Antibody mutations against a YCII-related domain-containing protein

The antibody Fv in this design covers a charged, mostly helical patch and an adjoining loop on its target, a YCII-related domain-containing protein from Bacteroidota. All structures and binding effects here are computed from modelled interfaces, and none is measured.

Target sequence: MNNNSDEQISTASSKAGLKQMFFILWTMGENFPAKKTFTSTELSRHESYLRQAFREGKLLMAALFENGSGIITLVEAENEIEVQKFVRTNPDVVDKKLSARIKACKPVYWKNYQT

Starting design: VH: QVQLQESGPGLVAPSQSLSITCTVSGFSLTGYAVNWVRQPPGKGLEWLGMIQTNGNAQYNSALKSRLSISKDNSKSQVFLKMNSLHTDDTARYYCARDGINSFEYWGQGTTLTVSS VL: DIVLTQSPASLSASVGETVTITCRASGNIGNYLAWYQQKQGKSPQLLVYSASKLADGVPSRFSGSGSGTQYSLKINSLQPEDFGSYYCQHQGLTYDTFGGGTKLEIK

Here is the predicted structure of the unmutated complex.
């Protein structure tokens, strides 16, 4: 079996040109629905927003915290300004249902994961 | 303001290769994926593949061995190549921009005829 | 991959009638379904996205509904400009698929 971790990191960077990676932690905002979690139907717009980003290749990974308290995503973007724009255009962020924290990163180890 | 326009050879002989260019304006290829769709005369729509914002391509599994999709972000162009053409590949070929759960913007399409 | 089965393949109706076109998916596709209108010699135009949301500029006589595996496009009070072909589409994560189409002829 190939060692895809190192090859995937190198290939992804060279194919995308000068794109960078950012983690985004999505958490409950001030208007988050009372007594709900990130699995609630009230957040279907957020799910659709992330799904579209995944299909378009912007979103590389999304994971829901097991306690339902948040979602962590890894996105690829040209710079942090574009990531801030991606966050600000999320309808649930506009409505203050969600908050987001952004951290620039570089992948060091990567394995494929089947969901 | 968003526009897509396809251009291609019009007529190609069987067993040869197709090359079609989609030129886009009003949006960046780093911001949106672009899809290729074809429609044989009098028949329905068939998705061929897409080029994602990061430069990776996805293909219709039935046609994958014959297809190649690429782009040049700086020229705002997406390229469709198809090898080993058959007369069944005669169709109108469209490019379309990804949207939320849909294709919101389409080119006018270009007709390819595969004939001797 | 998901297969979409559209019915009927063709139908004729009079101006003022209400028609319904159906799209059945081979598996659960949630709200990831769109409807398009295609007039003769033209590109497809988006009517409905996310199963039930009207695209901008689409008249309110069009409506989409459904969930799971069963979806419908309804056209109330049919107008002469509504003739043409209609397609459903499922936008998957890494693929797309179209229904076989429905040709609507106005009597």
């Amino acid at each position: 079996m190939n060692n895809n971790s190192d090859e995937q990191i190198s290939t992804a960077s060279s194919k995308a040109g000068l794109k960078q990676m950012f983690f985004i932690l999505w958490t409950m905002g001030e208007n988050f629905p009372a007594k709900k979690t990130f699995t609630s139907t009230e957040l279907s717009r957020h799910e659709s927003y992330l799904r579209q980003a995944f299909r378009e290749g912007k979103l590389l990974m999304a994971a829901l915290f097991e306690n339902g308290s948040g979602i962590i995503t890894l996105v690829e973007a040209e710079n942090e300004i574009e990531v801030q724009k991606f966050v600000r255009t999320n309808p649930d962020v506009v409505d203050k249902k969600l908050s987001a924290r952004i951290k620039a990163c570089k992948p060091v180890y990567w394995k494929n994961y089947q969901t | 303001q968003v526009q897509l326009q396809e251009s291609g050879p019009g007529l190609v002989a069987p067993s040869q290769s197709l090359s079609i260019t989609c030129t886009v304006s009003g949006f960046s290829l780093t911001g949106y994926a672009v899809n290729w769709v074809r429609q044989p005369p009098g028949k329905g729509l068939e998705w061929l593949g897409m080029i994602q914002t990061n430069g990776n391509a996805q293909y219709n599994s039935a046609l994958k061995s014959r297809l190649s999709i690429s782009k040049d972000n700086s020229k705002s162009q997406v390229f469709l190549k198809m090898n080993s053409l058959h007369t069944d590949d005669t169709a109108r070929y469209y490019c379309a921009r990804d949207g939320i759960n849909s294709f919101e913007y389409w080119g006018q399409g270009t007709t390819l005829t595969v004939s001797s | 991959d998901i297969v979409l089965t559209q019915s009927p393949a063709s139908l004729s109706a009079s101006v003022g009638e209400t028609v319904t076109i159906t799209c059945r998916a081979s598996g659960n596709i949630g709200n990831y379904l769109a409807w398009y209108q295609q007039k003769q010699g033209k590109s497809p135009q988006l009517l409905v996205y996310s199963a039930s949301k009207l695209a901008d500029g689409v008249p309110s006589r069009f409506s989409g509904s459904g969930s799971g595996t069963q979806y419908s496009l309804k056209i109330n009070s049919l107008q002469p400009e509504d003739f043409g072909s209609y397609y459903c589409q499922h936008q998957g994560l890494t693929y797309d698929t179209f229904g076989g189409g429905t040709k609507l002829e106005i009597k």

Antibody residues carry the label VH or VL, and all others belong to the target. Numbering is sequential along each chain. At the start, both antibody chains surround Arg55, with VH Asp98 and VL Asp96 forming salt bridges to it. VL also meets Glu47 and Arg51, while VH reaches Gln52 and Glu56 through Lys58. Each candidate is made from, and compared with, the best design so far.

When VH p.Gly31Asn + p.Gln52Arg is introduced, the predicted complex is tighter. In CDR-H1, VH Asn31 keeps the backbone hydrogen bond to Lys58. In CDR-H2, VH Arg52, like the glutamine, bonds to the Arg55 backbone and rests against Glu56 and Gly57. Nearby, VH Ile100 gains contact with Gln52, while VH Asn35 loses its bond to Arg55. A positive charge near Glu56 may help, but the contacts leave the gain largely unexplained. Both mutations are carried forward.

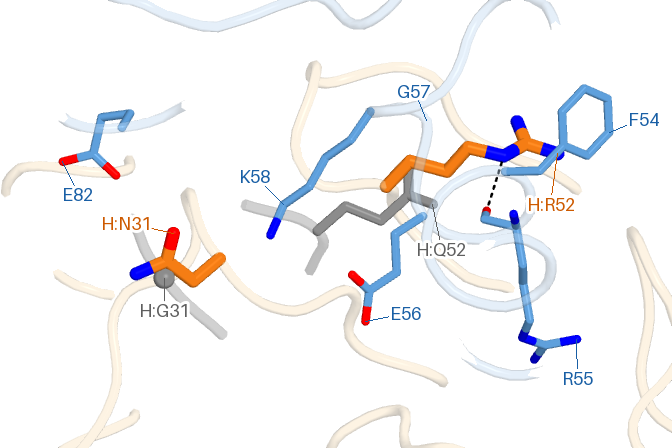
VH p.Gln52Arg + p.Gly31Asn near Arg55, Glu56 and Lys58, with old side chains gray, new ones orange and target residues blue. Throughout, dashed lines are the polar contacts of just the one model drawn; only those that persist from model to model count as bonds in the text.

The predicted interface for VH p.Arg52Glu + p.Tyr59Thr with VL p.Tyr32Gln + p.Tyr95Glu is far worse than that of the best design so far. The antibody cannot be placed reliably, so its new contacts are unknown. Putting an acid beside Glu56 and removing the VL Tyr32 ring from Arg51 are both plausible causes.

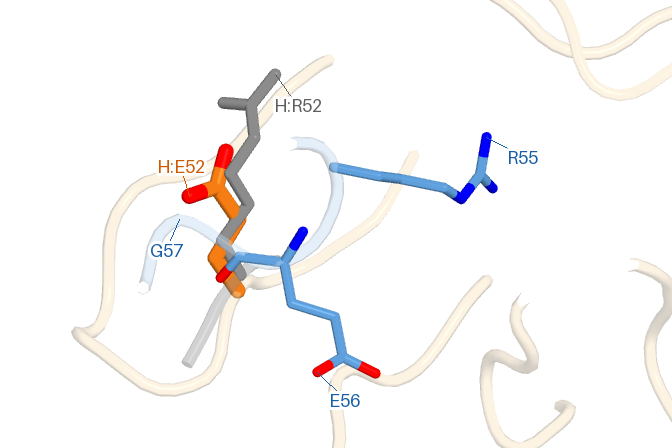
VH p.Arg52Glu, laid onto the earlier pose, near Arg55, Glu56 and Gly57.

The next candidate is VH p.Asn31Thr + p.Phe103Asn with VL p.Tyr32Leu + p.Leu93Tyr. Predicted verdict: a large loss. Again no dependable arrangement emerges. Both replaced VL residues lay against Arg51, and VL Leu93 also met Phe54, so exchanging their shapes may spoil that fit, though the VH mutations could contribute.

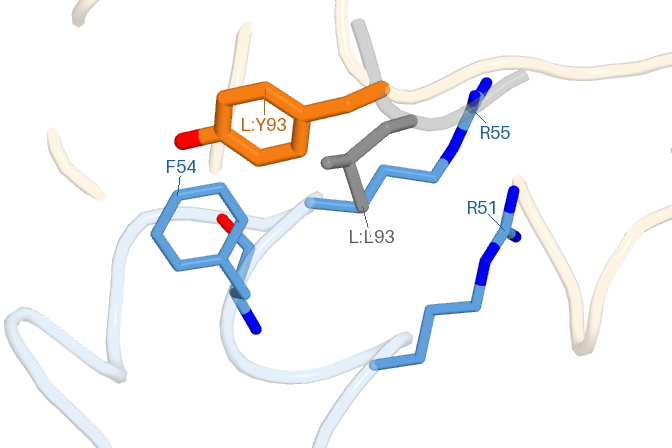
VL p.Leu93Tyr, laid onto the earlier pose, near Arg51, Phe54 and Arg55.

When VH p.Ala33Lys + p.Met50Asn + p.Asn54Thr + p.Gly99Gln is introduced, the predicted complex is much weaker. Its geometry is uncertain. VH Ala33 sat against Glu56 and VH Met50 against Arg55, so a long lysine may crowd the first site and a short asparagine underfill the second.

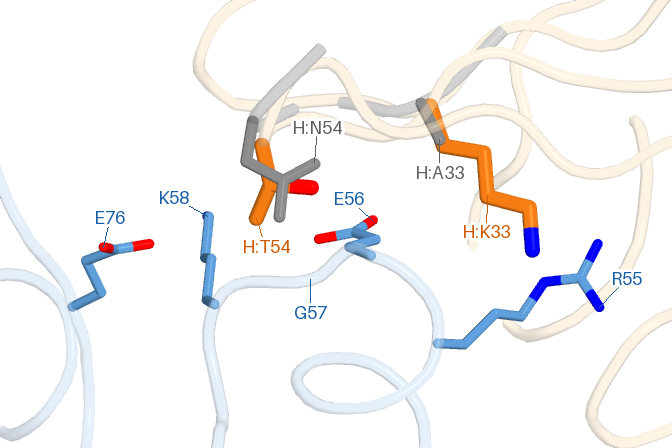
VH p.Ala33Lys + p.Asn54Thr, laid onto the earlier pose, near Glu56, Gly57 and Glu76.

For VH p.Asn31Gly with VL p.Tyr32Phe + p.Lys53Tyr + p.Tyr95His, the modelled interface is likely worse than the best so far. VH Gly31 keeps the bond to Lys58, VL Phe32 still meets Arg51, and VL position 53 stays clear of the target. In CDR-L3, however, VL His95 loses the backbone hydrogen bond to Arg55. That may matter, as may VH Ile100 leaving Gln52, even though VH Asn35 regains Arg55.

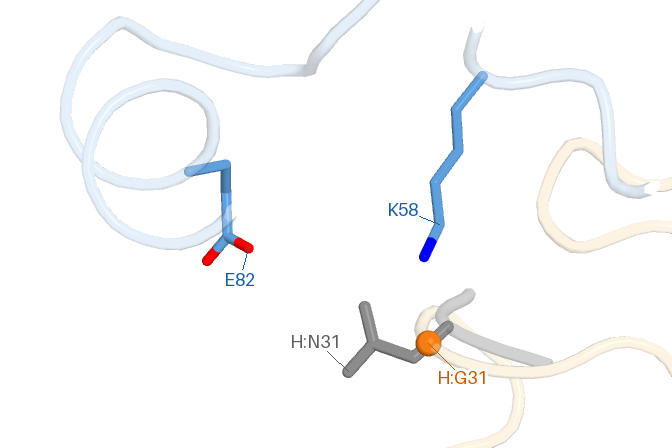
VH p.Asn31Gly near Lys58 and Glu82.

Next comes VH p.Asn101Asp with VL p.Tyr32Phe + p.Lys53Arg. Predicted verdict: a gain. In CDR-H3, VH Asp101 forms a hydrogen bond to Ser48, where the asparagine had no stable partner. VL Phe32 covers Glu47 as well as Arg51, and VL Arg53 in CDR-L2 now lies against Arg45 despite their like charges. Broader coverage of the helix probably helps, although the same phenylalanine appeared in the previous candidate and cannot take the credit alone. All three mutations are kept.

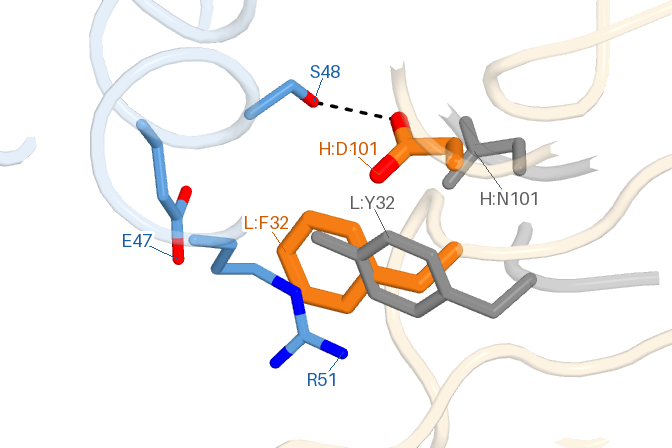
VL p.Tyr32Phe and VH p.Asn101Asp near Glu47, Ser48 and Arg51.

When VH p.Arg52Thr with VL p.Phe32Tyr + p.Asp96Thr is introduced, predicted binding is far weaker. The model settles on no clear placement. Threonine cannot reproduce the VL Asp96 salt bridge to Arg55 and is much shorter than VH Arg52, so Arg55 may lose support from both chains.

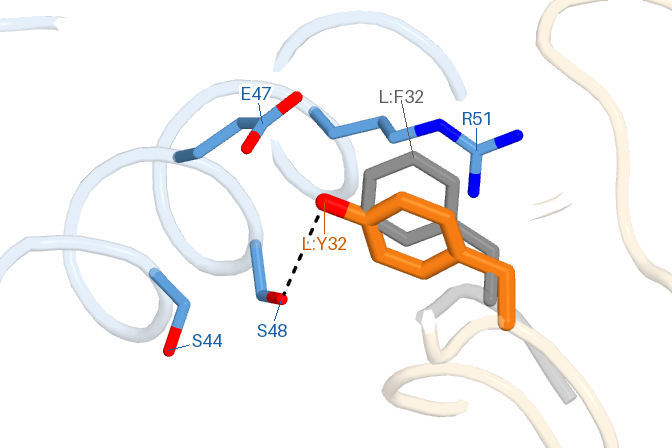
VL p.Phe32Tyr near Glu47, Ser48 and Arg51.

The predicted interface for VH p.Tyr32Ser + p.Thr53Arg + p.Asn56Lys with VL p.Asn31Ile is likely better than the best so far. In CDR-H2, VH Arg53 gives up the threonine's side-chain bond to Glu56 but keeps the bond between their backbones. It stretches along Glu56, Gly57 and Lys58 to form a salt bridge with Glu82, which may offset the nearby positive charges of Lys19 and Lys58. VL Ile31 in CDR-L1 firms up contact with Ser44, and VH Asn35 bonds to Arg55 again. VH Ser32 only brushes Glu56, and VH Lys56 has no regular partner. All four are carried forward.

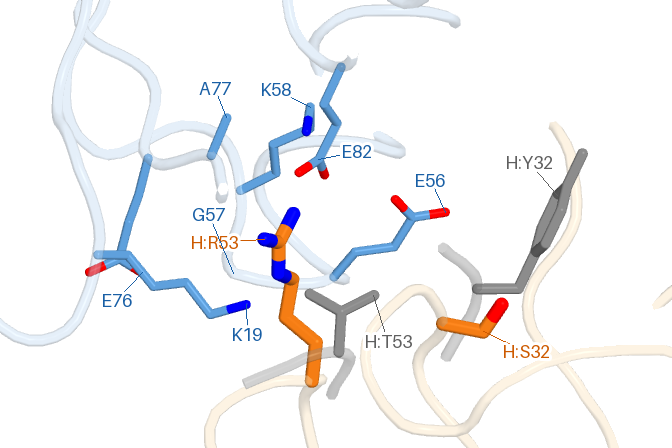
VH p.Thr53Arg + p.Tyr32Ser near Lys19, Glu56, Lys58 and Glu82.

The next candidate is VH p.Ser32Phe + p.Asp98Pro. Predicted verdict: a large loss. VH Phe32 remains marginal to the interface, while VH Pro98 loses the salt bridge to Arg55. The VH Asn35 bond to Arg55 and the contacts with Gln52 and Arg45 go too. Proline removes a charge and restricts the backbone, so it probably disturbs CDR-H3 beyond its own position.

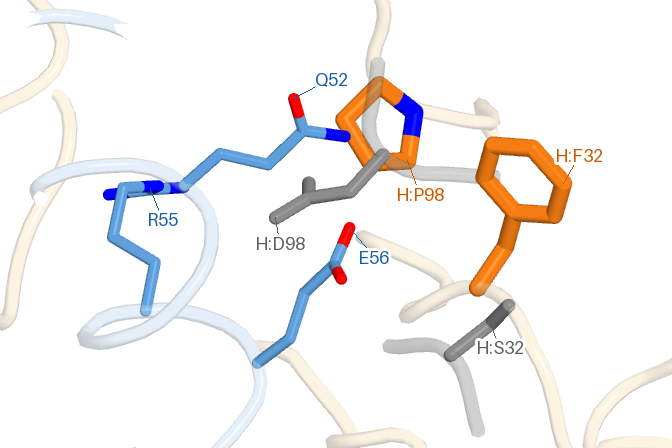
VH p.Asp98Pro + p.Ser32Phe near Gln52, Arg55 and Glu56.

When VH p.Asn31His + p.Arg52Ser + p.Arg53Lys with VL p.Ser50Leu is introduced, the predicted complex is much weaker. VH Ser52 retains only Glu56, and VH Lys53 pairs with Glu56 instead of Glu82. VH His31 is out of contact, and VL Leu50 merely skims Ser48. Even a new salt bridge from VH Asp101 to Arg51 apparently cannot replace the lost backbone bonds to Arg55 and Glu56.

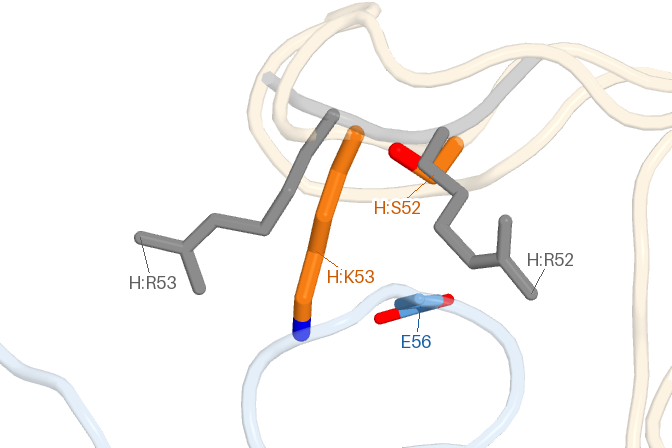
VH p.Arg53Lys + p.Arg52Ser near Glu56, with the old binder laid onto the new pose.

For VH p.Arg52Gly with VL p.Gln91Gly, the modelled interface is far worse than the best so far. No trustworthy binding position is found. Both original residues lay against Arg55, and glycines would plausibly leave gaps there and loosen the two loops.

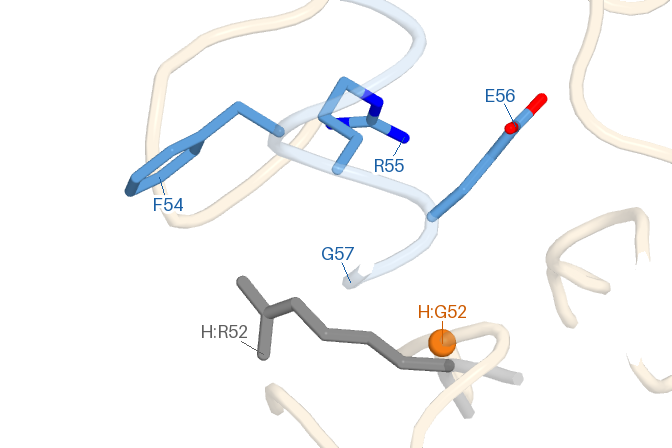
VH p.Arg52Gly, laid onto the earlier pose, near Arg55, Glu56 and Gly57.

Next comes VL p.Arg53Pro + p.Asp96Ser. Predicted verdict: a loss. VL Pro53 no longer reaches Arg45, and VL Ser96 replaces a salt bridge to Arg55 with a glancing contact. VL Gln91 gains a hydrogen bond to Arg55, but a neutral partner may be a poor substitute for a charged one.

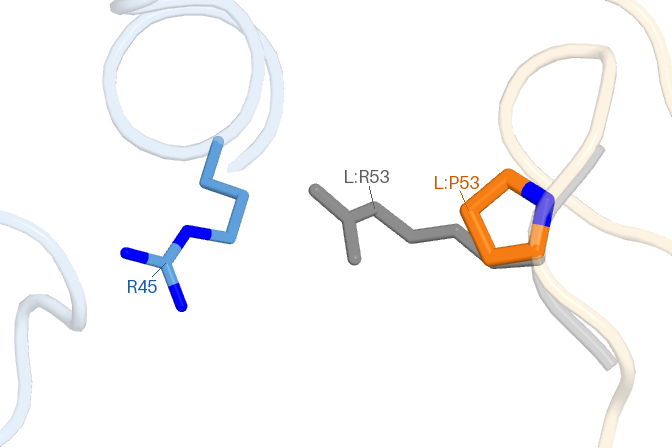
VL p.Arg53Pro near Arg45.

When VH p.Asn35His + p.Arg52Asn + p.Gly99Asn is introduced, predicted binding is far weaker. The placement is too uncertain to read contacts from. VH Asn35 and VH Arg52 both formed hydrogen bonds with Arg55, and a bulkier ring and a shorter side chain may miss that geometry.

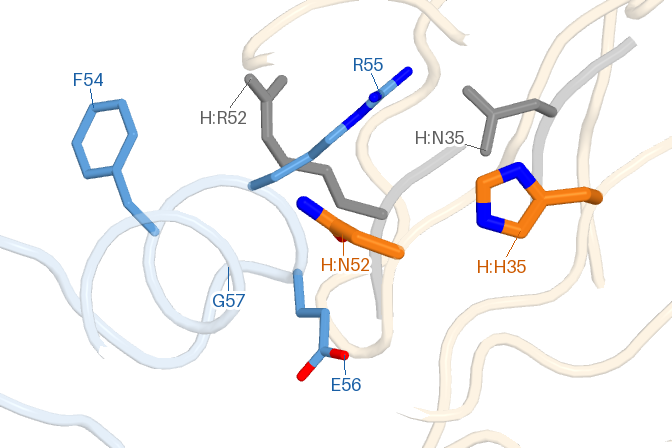
VH p.Arg52Asn + p.Asn35His near Arg55, Glu56 and Gly57.

The predicted interface for VL p.Phe32Tyr + p.Leu93Pro + p.Thr94Ile is likely worse than the best so far. VL Tyr32 keeps Arg51 but loses Glu47, VL Pro93 keeps Phe54 but loses Arg51, and VL Ile94 stays peripheral. The backbone bond from VL Tyr95 to Arg55 also disappears, suggesting that CDR-L3 changes shape.

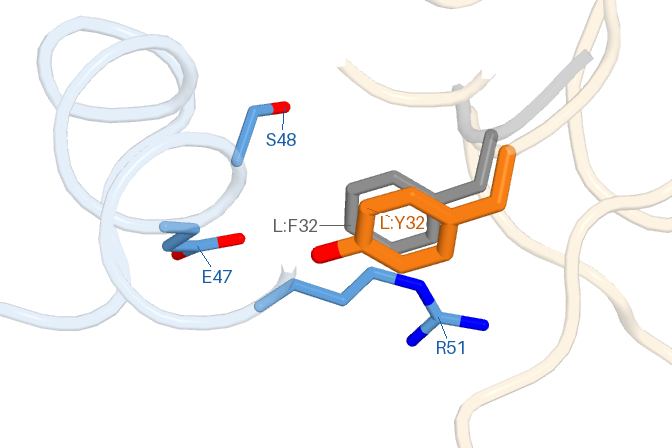
VL p.Phe32Tyr near Glu47, Ser48 and Arg51.

The next candidate is VH p.Arg52Lys + p.Arg53Pro + p.Ile100Leu. Predicted verdict: a loss. VH Lys52 and VH Pro53 both rest only on Glu56, giving up their hydrogen bonds and the Glu82 salt bridge. VH Leu100 shifts from Gln52 to Ser48 and Tyr49. New backbone bonds from VH Asn31 to Lys58 and VH Ala33 to Glu56 may soften the damage.

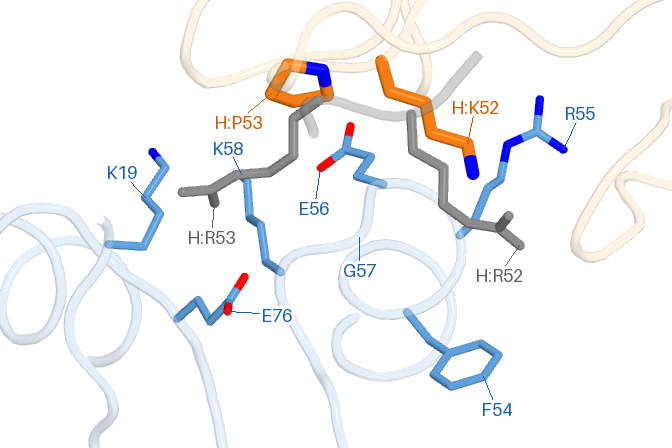
VH p.Arg53Pro + p.Arg52Lys near Arg55, Glu56, Gly57 and Lys58.

When VH p.Arg53Asp + p.Gly99Asn is introduced, the predicted complex is much weaker. VH Asp53 keeps the backbone bond to Glu56 but loses Gly57, Lys58 and Glu82, and puts a negative charge beside Glu56. VH Asn99 grazes Gln52 just as the glycine did, so the charge reversal is the likelier cause.

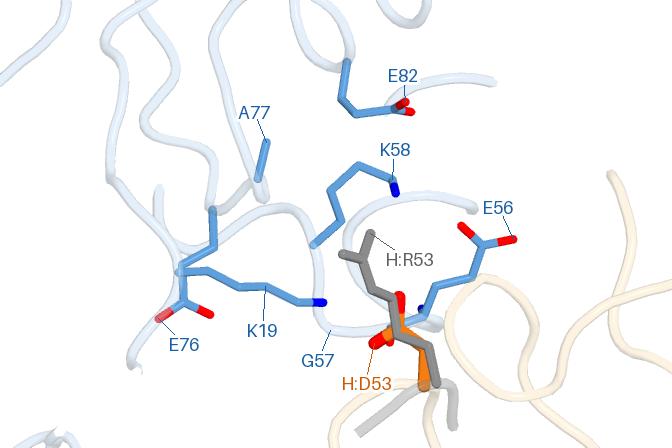
VH p.Arg53Asp near Glu56, Lys58 and Glu82.

For VL p.Ile31Phe + p.Ser50Ala, the modelled interface is likely worse than the best so far. VL Phe31 meets Thr41 instead of Ser44, VL Ala50 loses a faint contact with Ser48, and VH Arg52 slips off Gly57. The ring may fit this edge less well than isoleucine, though these small shifts give no firm explanation.

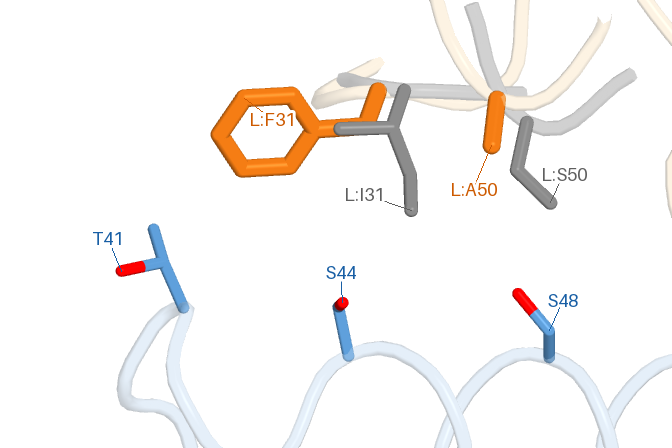
VL p.Ile31Phe + p.Ser50Ala near Thr41, Ser44 and Ser48.

The best design overall combines VH p.Gly31Asn + p.Tyr32Ser + p.Gln52Arg + p.Thr53Arg + p.Asn56Lys + p.Asn101Asp with VL p.Asn31Ile + p.Tyr32Phe + p.Lys53Arg. It is predicted to bind far better than the starting design, and its modelled interface is moderately confident.

Final design: VH: QVQLQESGPGLVAPSQSLSITCTVSGFSLTNSAVNWVRQPPGKGLEWLGMIRRNGKAQYNSALKSRLSISKDNSKSQVFLKMNSLHTDDTARYYCARDGIDSFEYWGQGTTLTVSS VL: DIVLTQSPASLSASVGETVTITCRASGNIGIFLAWYQQKQGKSPQLLVYSASRLADGVPSRFSGSGSGTQYSLKINSLQPEDFGSYYCQHQGLTYDTFGGGTKLEIK

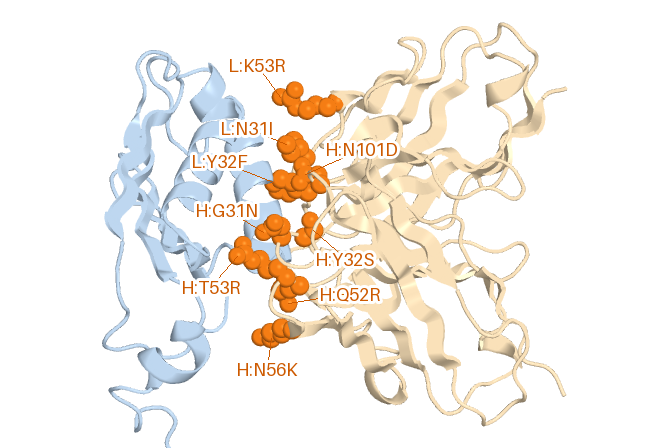
The final complex, with the target pale blue, the binder pale orange and side chains that differ from the start as orange spheres.

Because every candidate changes several residues, the preferences at single positions are inferences. The predictions favor, above all, enclosing Arg55. That takes acids at VH 98 and VL 96, a hydrogen-bonding asparagine at VH 35, close contact from VH Met50 and VL Gln91, and a CDR-L3 backbone that bonds to it through VL Gly92 and VL Tyr95. Along Glu56 through Lys58, they favor a small VH Ala33 and arginines at VH 52 and 53, the first bonding to the Arg55 backbone and the second reaching Glu82.

Along the helix, they favor hydrophobic side chains that fit the surface: VL Ile31 at Ser44, VL Phe32 at Glu47 and Arg51, VL Leu93 at Arg51 and Phe54, and VH Ile100 at Gln52. VH Asp101 adds a bond to Ser48, and VL Arg53 extends the interface to Arg45. The predictions argue against acids at VH 52 or 53, shortening those arginines or swapping them for lysine, removing either acid beside Arg55, and placing proline at contact positions in the loops.